Fitting a minibinder to a greasy site on a DUF2867 protein

A surface rich in aromatic rings, methionines and branched aliphatic side chains offers plenty to bury, but few directional interactions to hold a partner in one orientation. That was the problem posed by this largely helical site on a DUF2867 domain-containing protein from an unclassified Arcobacter.

Target sequence: MLMNKVNISKTKASQDSLVYNSFNKIDYRDAFKMEYIKDTFQNIDEYAKIYFLSQPTWLRLISMNTISKQKIVDSIKQSNFQIDSNIGSWKIFTRNDKEIVFGDSMGFLDYRFSMRLDKTQTDDIEVSTVIKLNGLMGKYYFAGVRLMHTKFVIISLQNVFNSIK

Starting 66-residue minibinder: DDDDEDVEELEELLQEVLEAIAEETGDDELYRAAAAFARFLIRMARANKKNRREIKRAVRAFFGPF

This is the structural model for those sequences.
Amino acid sequence: MLMNKVNISKTKASQDSLVYNSFNKIDYRDAFKMEYIKDTFQNIDEYAKIYFLSQPTWLRLISMNTISKQKIVDSIKQSNFQIDSNIGSWKIFTRNDKEIVFGDSMGFLDYRFSMRLDKTQTDDIEVSTVIKLNGLMGKYYFAGVRLMHTKFVIISLQNVFNSIK
Amino acid sequence: DDDDEDVEELEELLQEVLEAIAEETGDDELYRAAAAFARFLIRMARANKKNRREIKRAVRAFFGPF
Repeated sequence: MLMNKVNISKTKASQDSLVYNSFNKIDYRDAFKMEYIKDTFQNIDEYAKIYFLSQPTWLRLISMNTISKQKIVDSIKQSNFQIDSNIGSWKIFTRNDKEIVFGDSMGFLDYRFSMRLDKTQTDDIEVSTVIKLNGLMGKYYFAGVRLMHTKFVIISLQNVFNSIK
Repeated sequence: DDDDEDVEELEELLQEVLEAIAEETGDDELYRAAAAFARFLIRMARANKKNRREIKRAVRAFFGPF
């Protein structure tokens, strides 16, 4: 069965997104929305849970540093998506009832990844990324990764769509 | 030497990721981009011992959020 292609588009993070407060200087930012899913998720936590559990093993390996789906399931239970807890290697830095901001710090690069669902204005789900580069190694590293990042985000949203159909 | 072993471990990890991308996505453009980036990382790690720790740390997160 071929995976159905869903309408995923590049956009700007919503104006009230928590992601804008991530860094004093943002070196790179992007956002994507998937316009399909109306009333599929009751709240942001349900969306985030499905996001983490819908990804194939290779995406878990390169983004969350684990091949184990069960480890992610256990992380979600322990975290309950609370600030300062972790889902795998992704720490939760801030949240509200519409949005959870995850991230990590790698020395030469810091990132935040936002998952957002605002049912009061739209039925779209939204993800956004902001990145702070620390020195030349960060610049070179991200210059190489940038194209792949875009493709991986789109693939990850396609996986969410396919898991809830 | 521990530094040489770190580079070999990095090569093995990157090869496993490349194989997964090929098998799971079938996306030749993505595979070629990832392979080129992997070769770049290995060259940087071999060329400069000081960069190895930073590259090793980056590879554990590999793409960050992606």

All structures and effects on binding described here came from modelling the complex, and none was measured. Each mutant was compared with the baseline, the best design up to that point, and its swaps were kept only if it improved on it. Swaps always refer to the binder.

The first mutant combined Ala34Phe, Val59Ala and Phe63Leu. Ala34 in helix 2 had grazed target Met148, Val59 in helix 3 had no steady partner, and Phe63 in the tail had rested on target Ile62, Met148 and Phe152. Predicted affinity increased, and all three swaps were kept. Phe34 now covered target Ile62 and Phe152, while Leu63 moved to target Tyr51, Phe52 and Trp90. The new ring may have freed the tail to reach further, though no swap was tested alone.

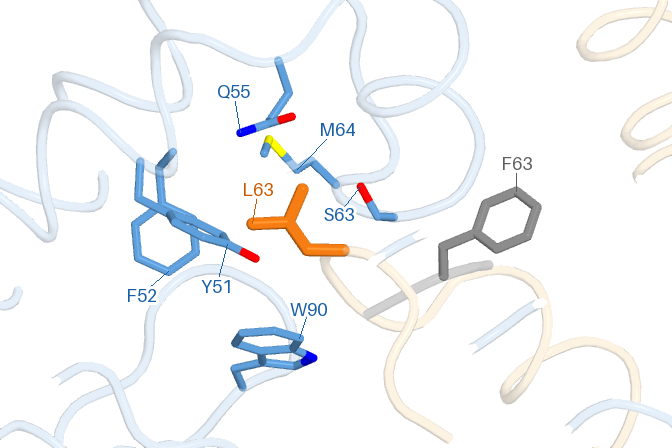
Phe63Leu, with the old binder laid onto the new pose, showing the old side chain in gray, the new in orange, and target residues including Tyr51, Phe52 and Trp90 in blue. Only one of the repeated predictions is pictured each time, with dashes for its possible hydrogen bonds; a bond that most other predictions lack is treated as absent in the text.

Phe40Val shortened a helix 2 residue that had lain against target Gly144. The calculation disfavored it, and no reliable pose emerged. Glycine leaves a hollow on a helix surface, which a ring probably filled better than valine could.

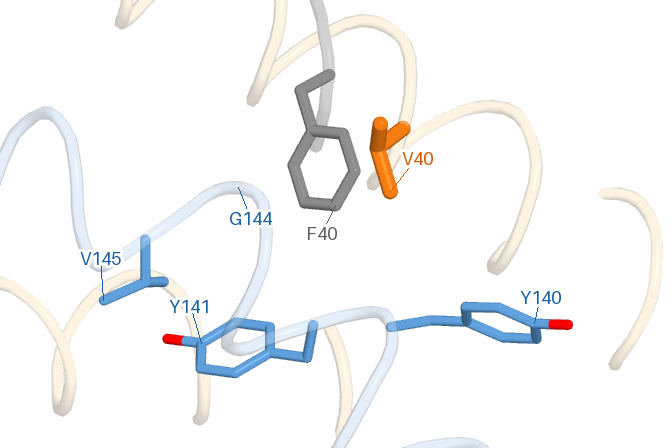
Phe40Val beside target Tyr140, Tyr141, Gly144 and Val145.

Ile21Phe, Arg60Ile and Leu63His came together. Ile21 had touched target Trp58, Arg60 had hydrogen-bonded to target Asn65, and Leu63 had sat among target Tyr51, Phe52 and Trp90. Predicted affinity decreased. The complex could not be modelled with confidence, so contacts could not identify the cause.

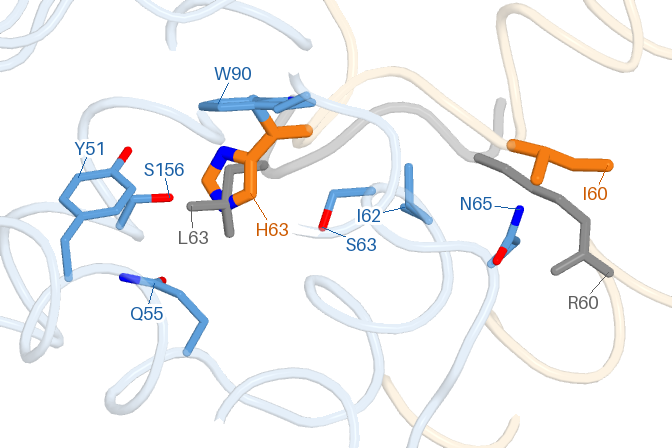
Leu63His and Arg60Ile near target Tyr51, Asn65 and Trp90.

Next came Asn48Met, Ala59Phe and Phe62Gln. Asn48 had contacted target Met137, Ala59 had brushed target Ile62, and Phe62 had engaged target Ser63, Met64 and Trp90 through packing and backbone hydrogen bonds. This set was disfavored by the calculation. Met48 stayed on target Met137, but Phe59 and Gln62 made only glancing contacts, and binder Arg57 lost its salt bridge to target Asp104. Helix 3 and the tail had probably become less well seated.

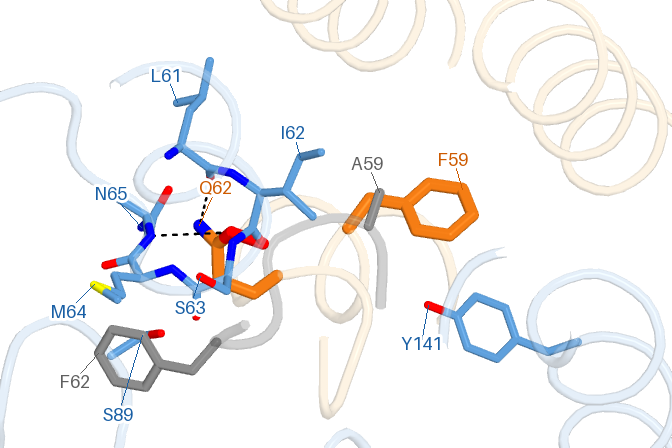
Phe62Gln and Ala59Phe near target Ser63, Met64 and Tyr141, with the old binder laid onto the new pose.

Glu29Gln and Phe66Trp altered a light contact with target Lys151 and a terminal ring lying on target Phe152. Predicted affinity fell. Gln29 had no steady partner, whereas Trp66 reached target Tyr51, Gln55, Leu59 and Ser63. With so much contact gained, the structure offered no clear explanation.

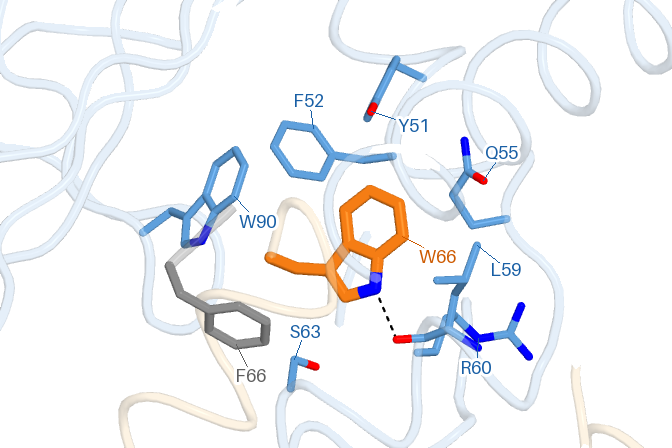
Phe66Trp near target Tyr51, Gln55, Leu59 and Trp90, with the old binder superposed on the new pose.

Phe37Thr replaced a helix 2 ring that had pressed against target Val145 and Met148. The calculation favored the swap, and it joined the baseline. Threonine kept both partners, and binder Leu13 gained contact with target Ile62. The smaller side chain plausibly let the helices settle closer to the target.

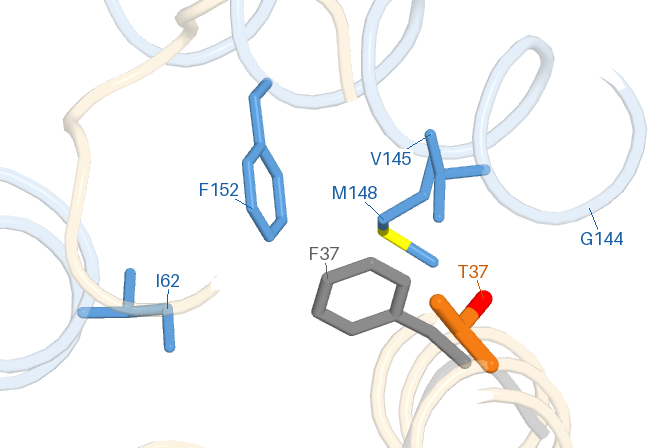
Phe37Thr facing target Val145 and Met148.

Glu29Leu was paired with Ala61Ser. Glu29 had skimmed target Lys151, and Ala61 had rested on target Tyr111. Predicted affinity decreased sharply. Leu29 lay against target Leu147 and Lys151, Ser61 made only faint contacts, and binder Leu13 and Val17 lost their packing on target Ile62 and Leu61, respectively. A shift of helix 1 may have outweighed the gains.

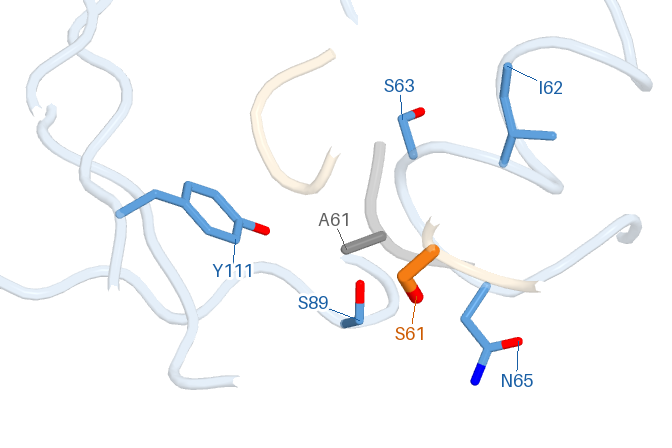
Ala61Ser among target Ile62, Asn65 and Tyr111.

Ala20Val and Ala59Tyr enlarged two alanines, the former on target Trp58 and the latter just reaching target Ile62 and Tyr141. The pair was strongly disfavored by the calculation. Val20 kept its partner and Tyr59 made a backbone hydrogen bond to target Tyr141, but binder Val17 came away from target Trp58 and Leu61. Extra bulk at either position could have displaced helix 1.

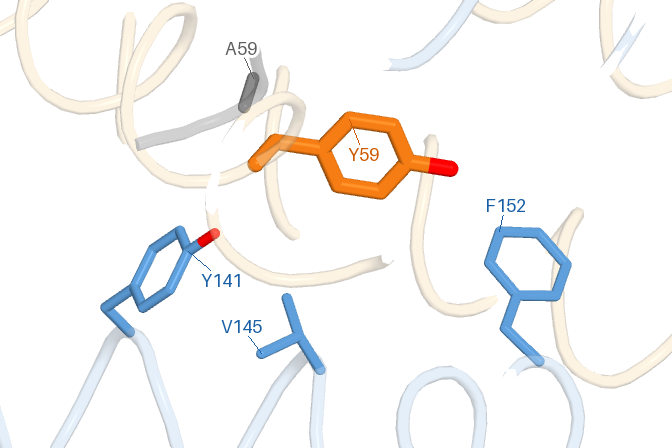
Ala59Tyr near target Tyr141, Val145 and Phe152.

Ala61Ser returned, this time with Pro65Gly. Ala61 had been on target Tyr111, while Pro65 had no lasting contact. Predicted affinity rose, and both swaps were carried forward. Ser61 hydrogen-bonded to target Ser89, Asp104 and Tyr111, Gly65 lightly touched that tyrosine, and binder Phe62 gained a backbone hydrogen bond with target Ile62. Since the same serine had appeared in a strongly disfavored mutant, context evidently mattered. Perhaps a more flexible tail let its hydroxyl reach these polar partners.

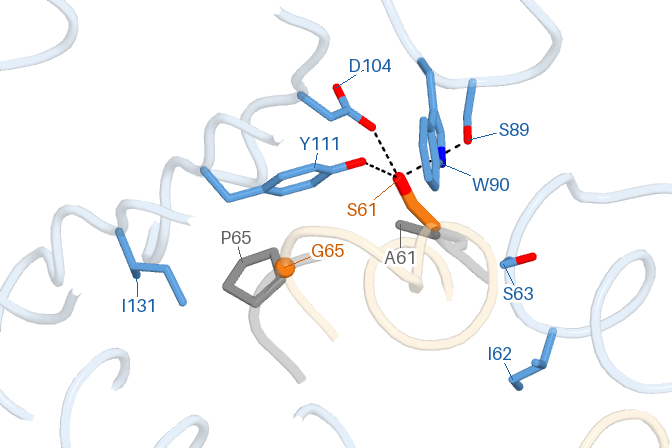
Pro65Gly and Ala61Ser near target Ser89, Asp104 and Tyr111.

Ala33Glu, Asn51Tyr and Glu54Gln followed. Ala33 had barely reached target Met148 and Lys151, Asn51 had touched target Met137, and Glu54 had lain on target Phe108. The calculation favored this mutant, making it the baseline. Glu33 packed against both of alanine's neighbours and formed a salt bridge with the lysine. Binder Tyr51 stayed on target Met137, and Gln54 added a hydrogen bond to the backbone of target Phe108. Adding polar bonds without giving up packing probably helped, though the credit could not be divided.

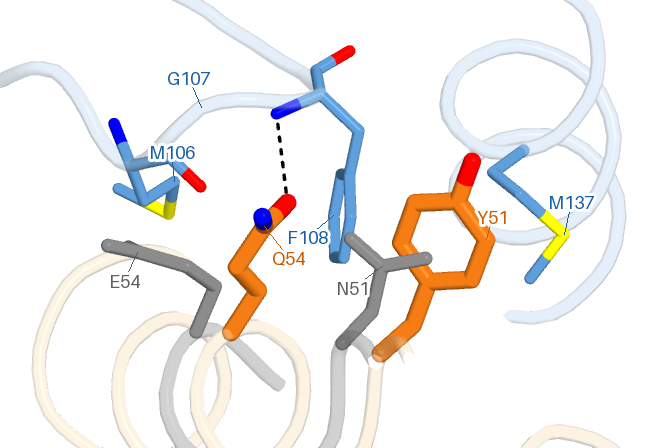
Glu54Gln and Asn51Tyr beside target Phe108 and Met137.

Another mutant carried Glu24Lys, Leu30His and Phe40Tyr. Glu24 had hydrogen-bonded to target Thr57 and Trp58, Leu30 had contacted target Trp58 and Ile155, and Phe40 had spanned target Tyr140, Tyr141, Gly144 and Val145. A large decrease in predicted affinity resulted, with no trustworthy pose. Lysine cannot accept hydrogen bonds as glutamate does, and the other swaps put polar groups into greasy contacts, so any of them might have contributed.

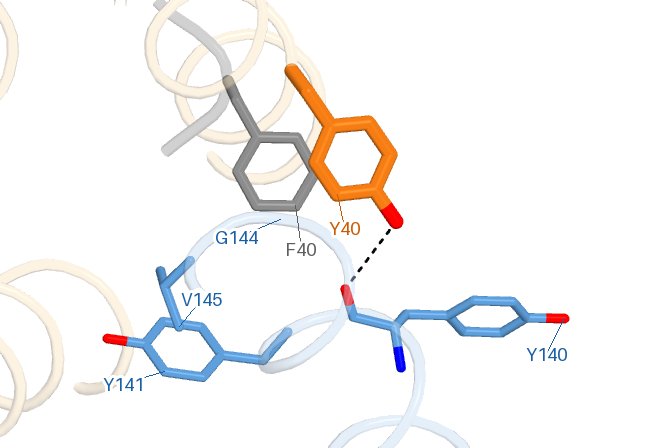
Phe40Tyr against target Tyr140, Tyr141, Gly144 and Val145.

Leu13Phe and Val17Ser changed helix 1, where Leu13 had touched target Leu61 and Val17 had touched target Trp58, Leu61 and Ile62. Predicted affinity was essentially unchanged, so the baseline stood. Phe13 covered target Leu61 and Ile62, while Ser17 kept only the isoleucine. The larger residue may have compensated for the smaller.

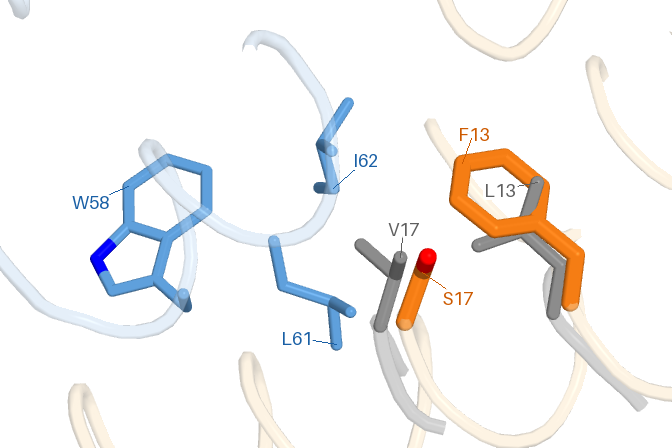
Val17Ser and Leu13Phe along target Trp58, Leu61 and Ile62.

Leu41Gln, Leu63Phe and Phe66Val were tried together. Leu41 had sat on target Tyr141, Leu63 by now on target Val145 and Phe152, and Phe66 on a patch including target Tyr51, Met64 and Trp90. The calculation showed no real preference, and the swaps were dropped. Gln41 hydrogen-bonded to target Tyr141, Phe63 reached target Leu59, Ser63, Trp90 and Phe152, and Val66 made a backbone hydrogen bond to target His149. One tail ring seemed partly able to stand in for another.

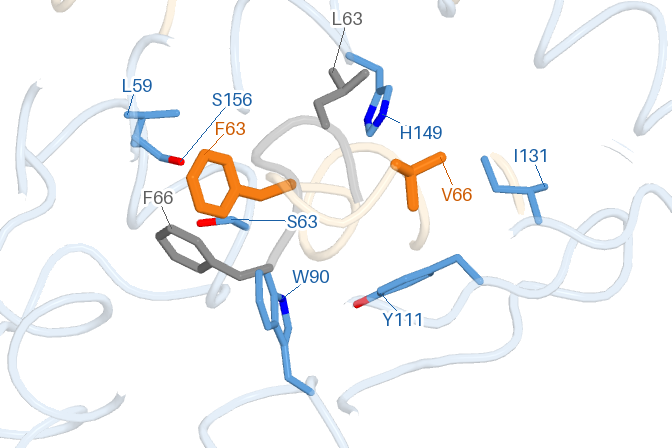
Phe66Val and Leu63Phe near target Leu59, Trp90 and His149, with the old binder overlaid on the new pose.

Phe40Gln put an amide in place of the ring spanning target Tyr140, Tyr141, Gly144 and Val145. Predicted affinity went down. Gln40 merely grazed the glycine, suggesting, as valine had, that this patch suited a broad nonpolar face.

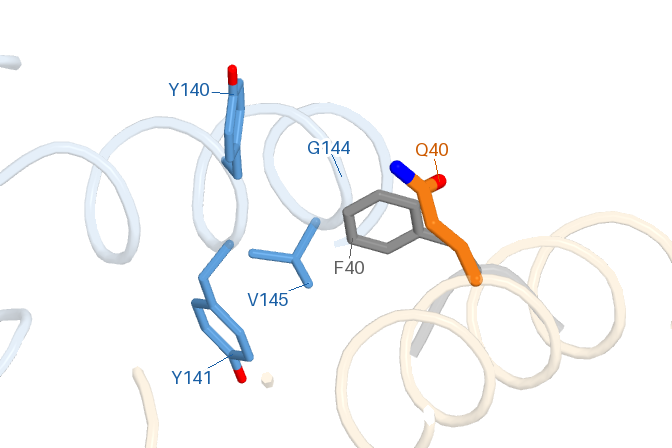
Phe40Gln beside target Tyr140, Tyr141, Gly144 and Val145.

One helical turn along, Met44Leu changed a residue touching target Met137, Tyr140 and Tyr141. Predicted affinity held about level, and methionine stayed. Leu44 lost target Tyr140 but kept the other partners, which was apparently enough.

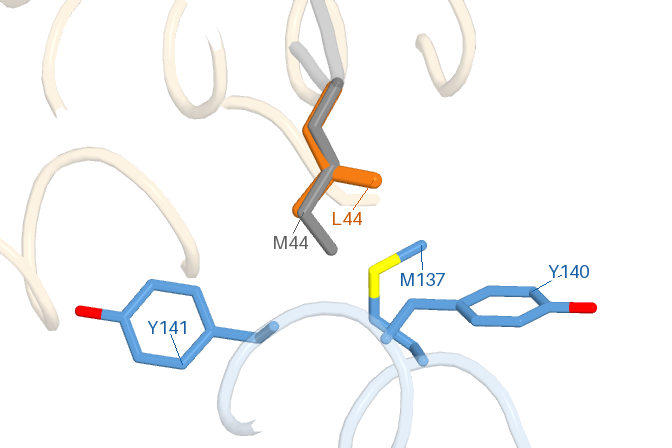
Met44Leu beside target Met137, Tyr140 and Tyr141.

Leu14Val, Glu16Phe and Tyr51Leu altered, respectively, a faint contact with target Ile62, packing on target Leu61 and packing on target Met137. The calculation heavily disfavored the combination. Phe16 spread over target Thr57, Trp58 and Leu61, but Val14 and Leu51 had no steady partners. Binder Val17 also left target Leu61, and binder Glu24 lost its hydrogen bonds to target Thr57. The new ring may have won its contacts at its neighbours' expense.

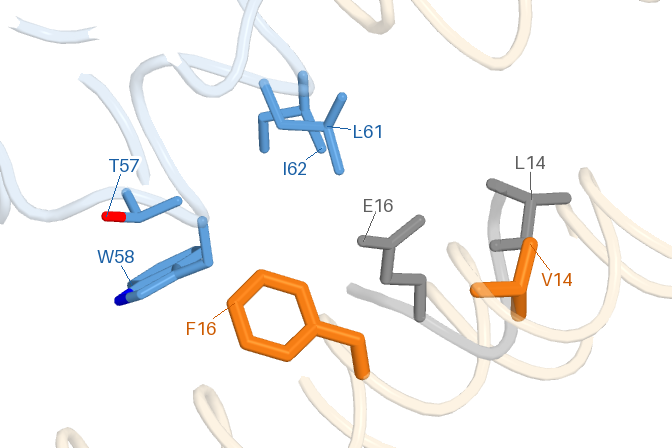
Glu16Phe and Leu14Val near target Thr57, Trp58, Leu61 and Ile62.

The best design overall carried Ala33Glu, Ala34Phe, Phe37Thr, Asn51Tyr, Glu54Gln, Val59Ala, Ala61Ser, Phe63Leu and Pro65Gly. Its predicted affinity was far above that of the start, and its interface was modelled with confidence.

Final sequence: DDDDEDVEELEELLQEVLEAIAEETGDDELYREFAATARFLIRMARANKKYRRQIKRAARSFLGGF

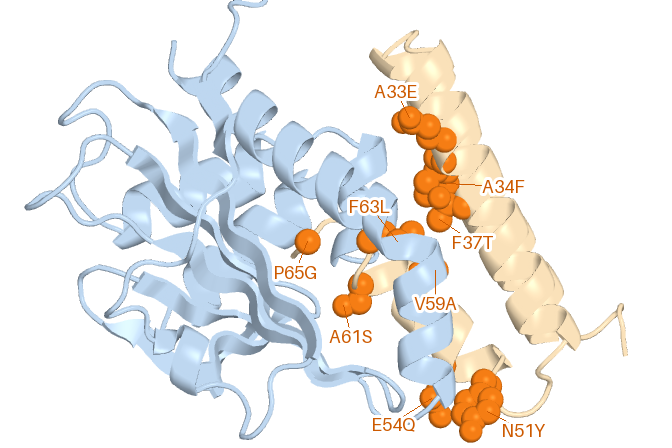
The whole final complex, with the target in pale blue, the binder in pale orange and side chains that differ from the start as orange spheres.

For this target, the predictions favored a broad, closely fitted hydrophobic face. On helix 1, binder Leu13, Val17, Ala20 and Ile21 covered the patch formed by target Trp58, Leu61 and Ile62. On helix 2, binder Phe34 bridged target Ile62, Met148 and Phe152, while binder Phe40 lay over target Gly144. Single swaps gave the clearest lessons: phenylalanine was preferred at binder position 40, the smaller threonine at 37, and either methionine or leucine served at 44. In the tail, a ring at 63 or 66 could cover target Trp90.

Around that face, the favored designs placed polar side chains beside specific partners: binder Glu33 with target Lys151, binder Arg57 and Ser61 with target Asp104, binder Gln54 with the backbone of target Phe108, and binder Glu24 with target Thr57. The predictions argued against replacing binder Phe40. Less certainly, because those swaps came in groups, they also argued against aromatic bulk at binder position 59, removing binder Phe62 or Glu29, and enlarging binder positions 16, 20 or 21 near target Trp58.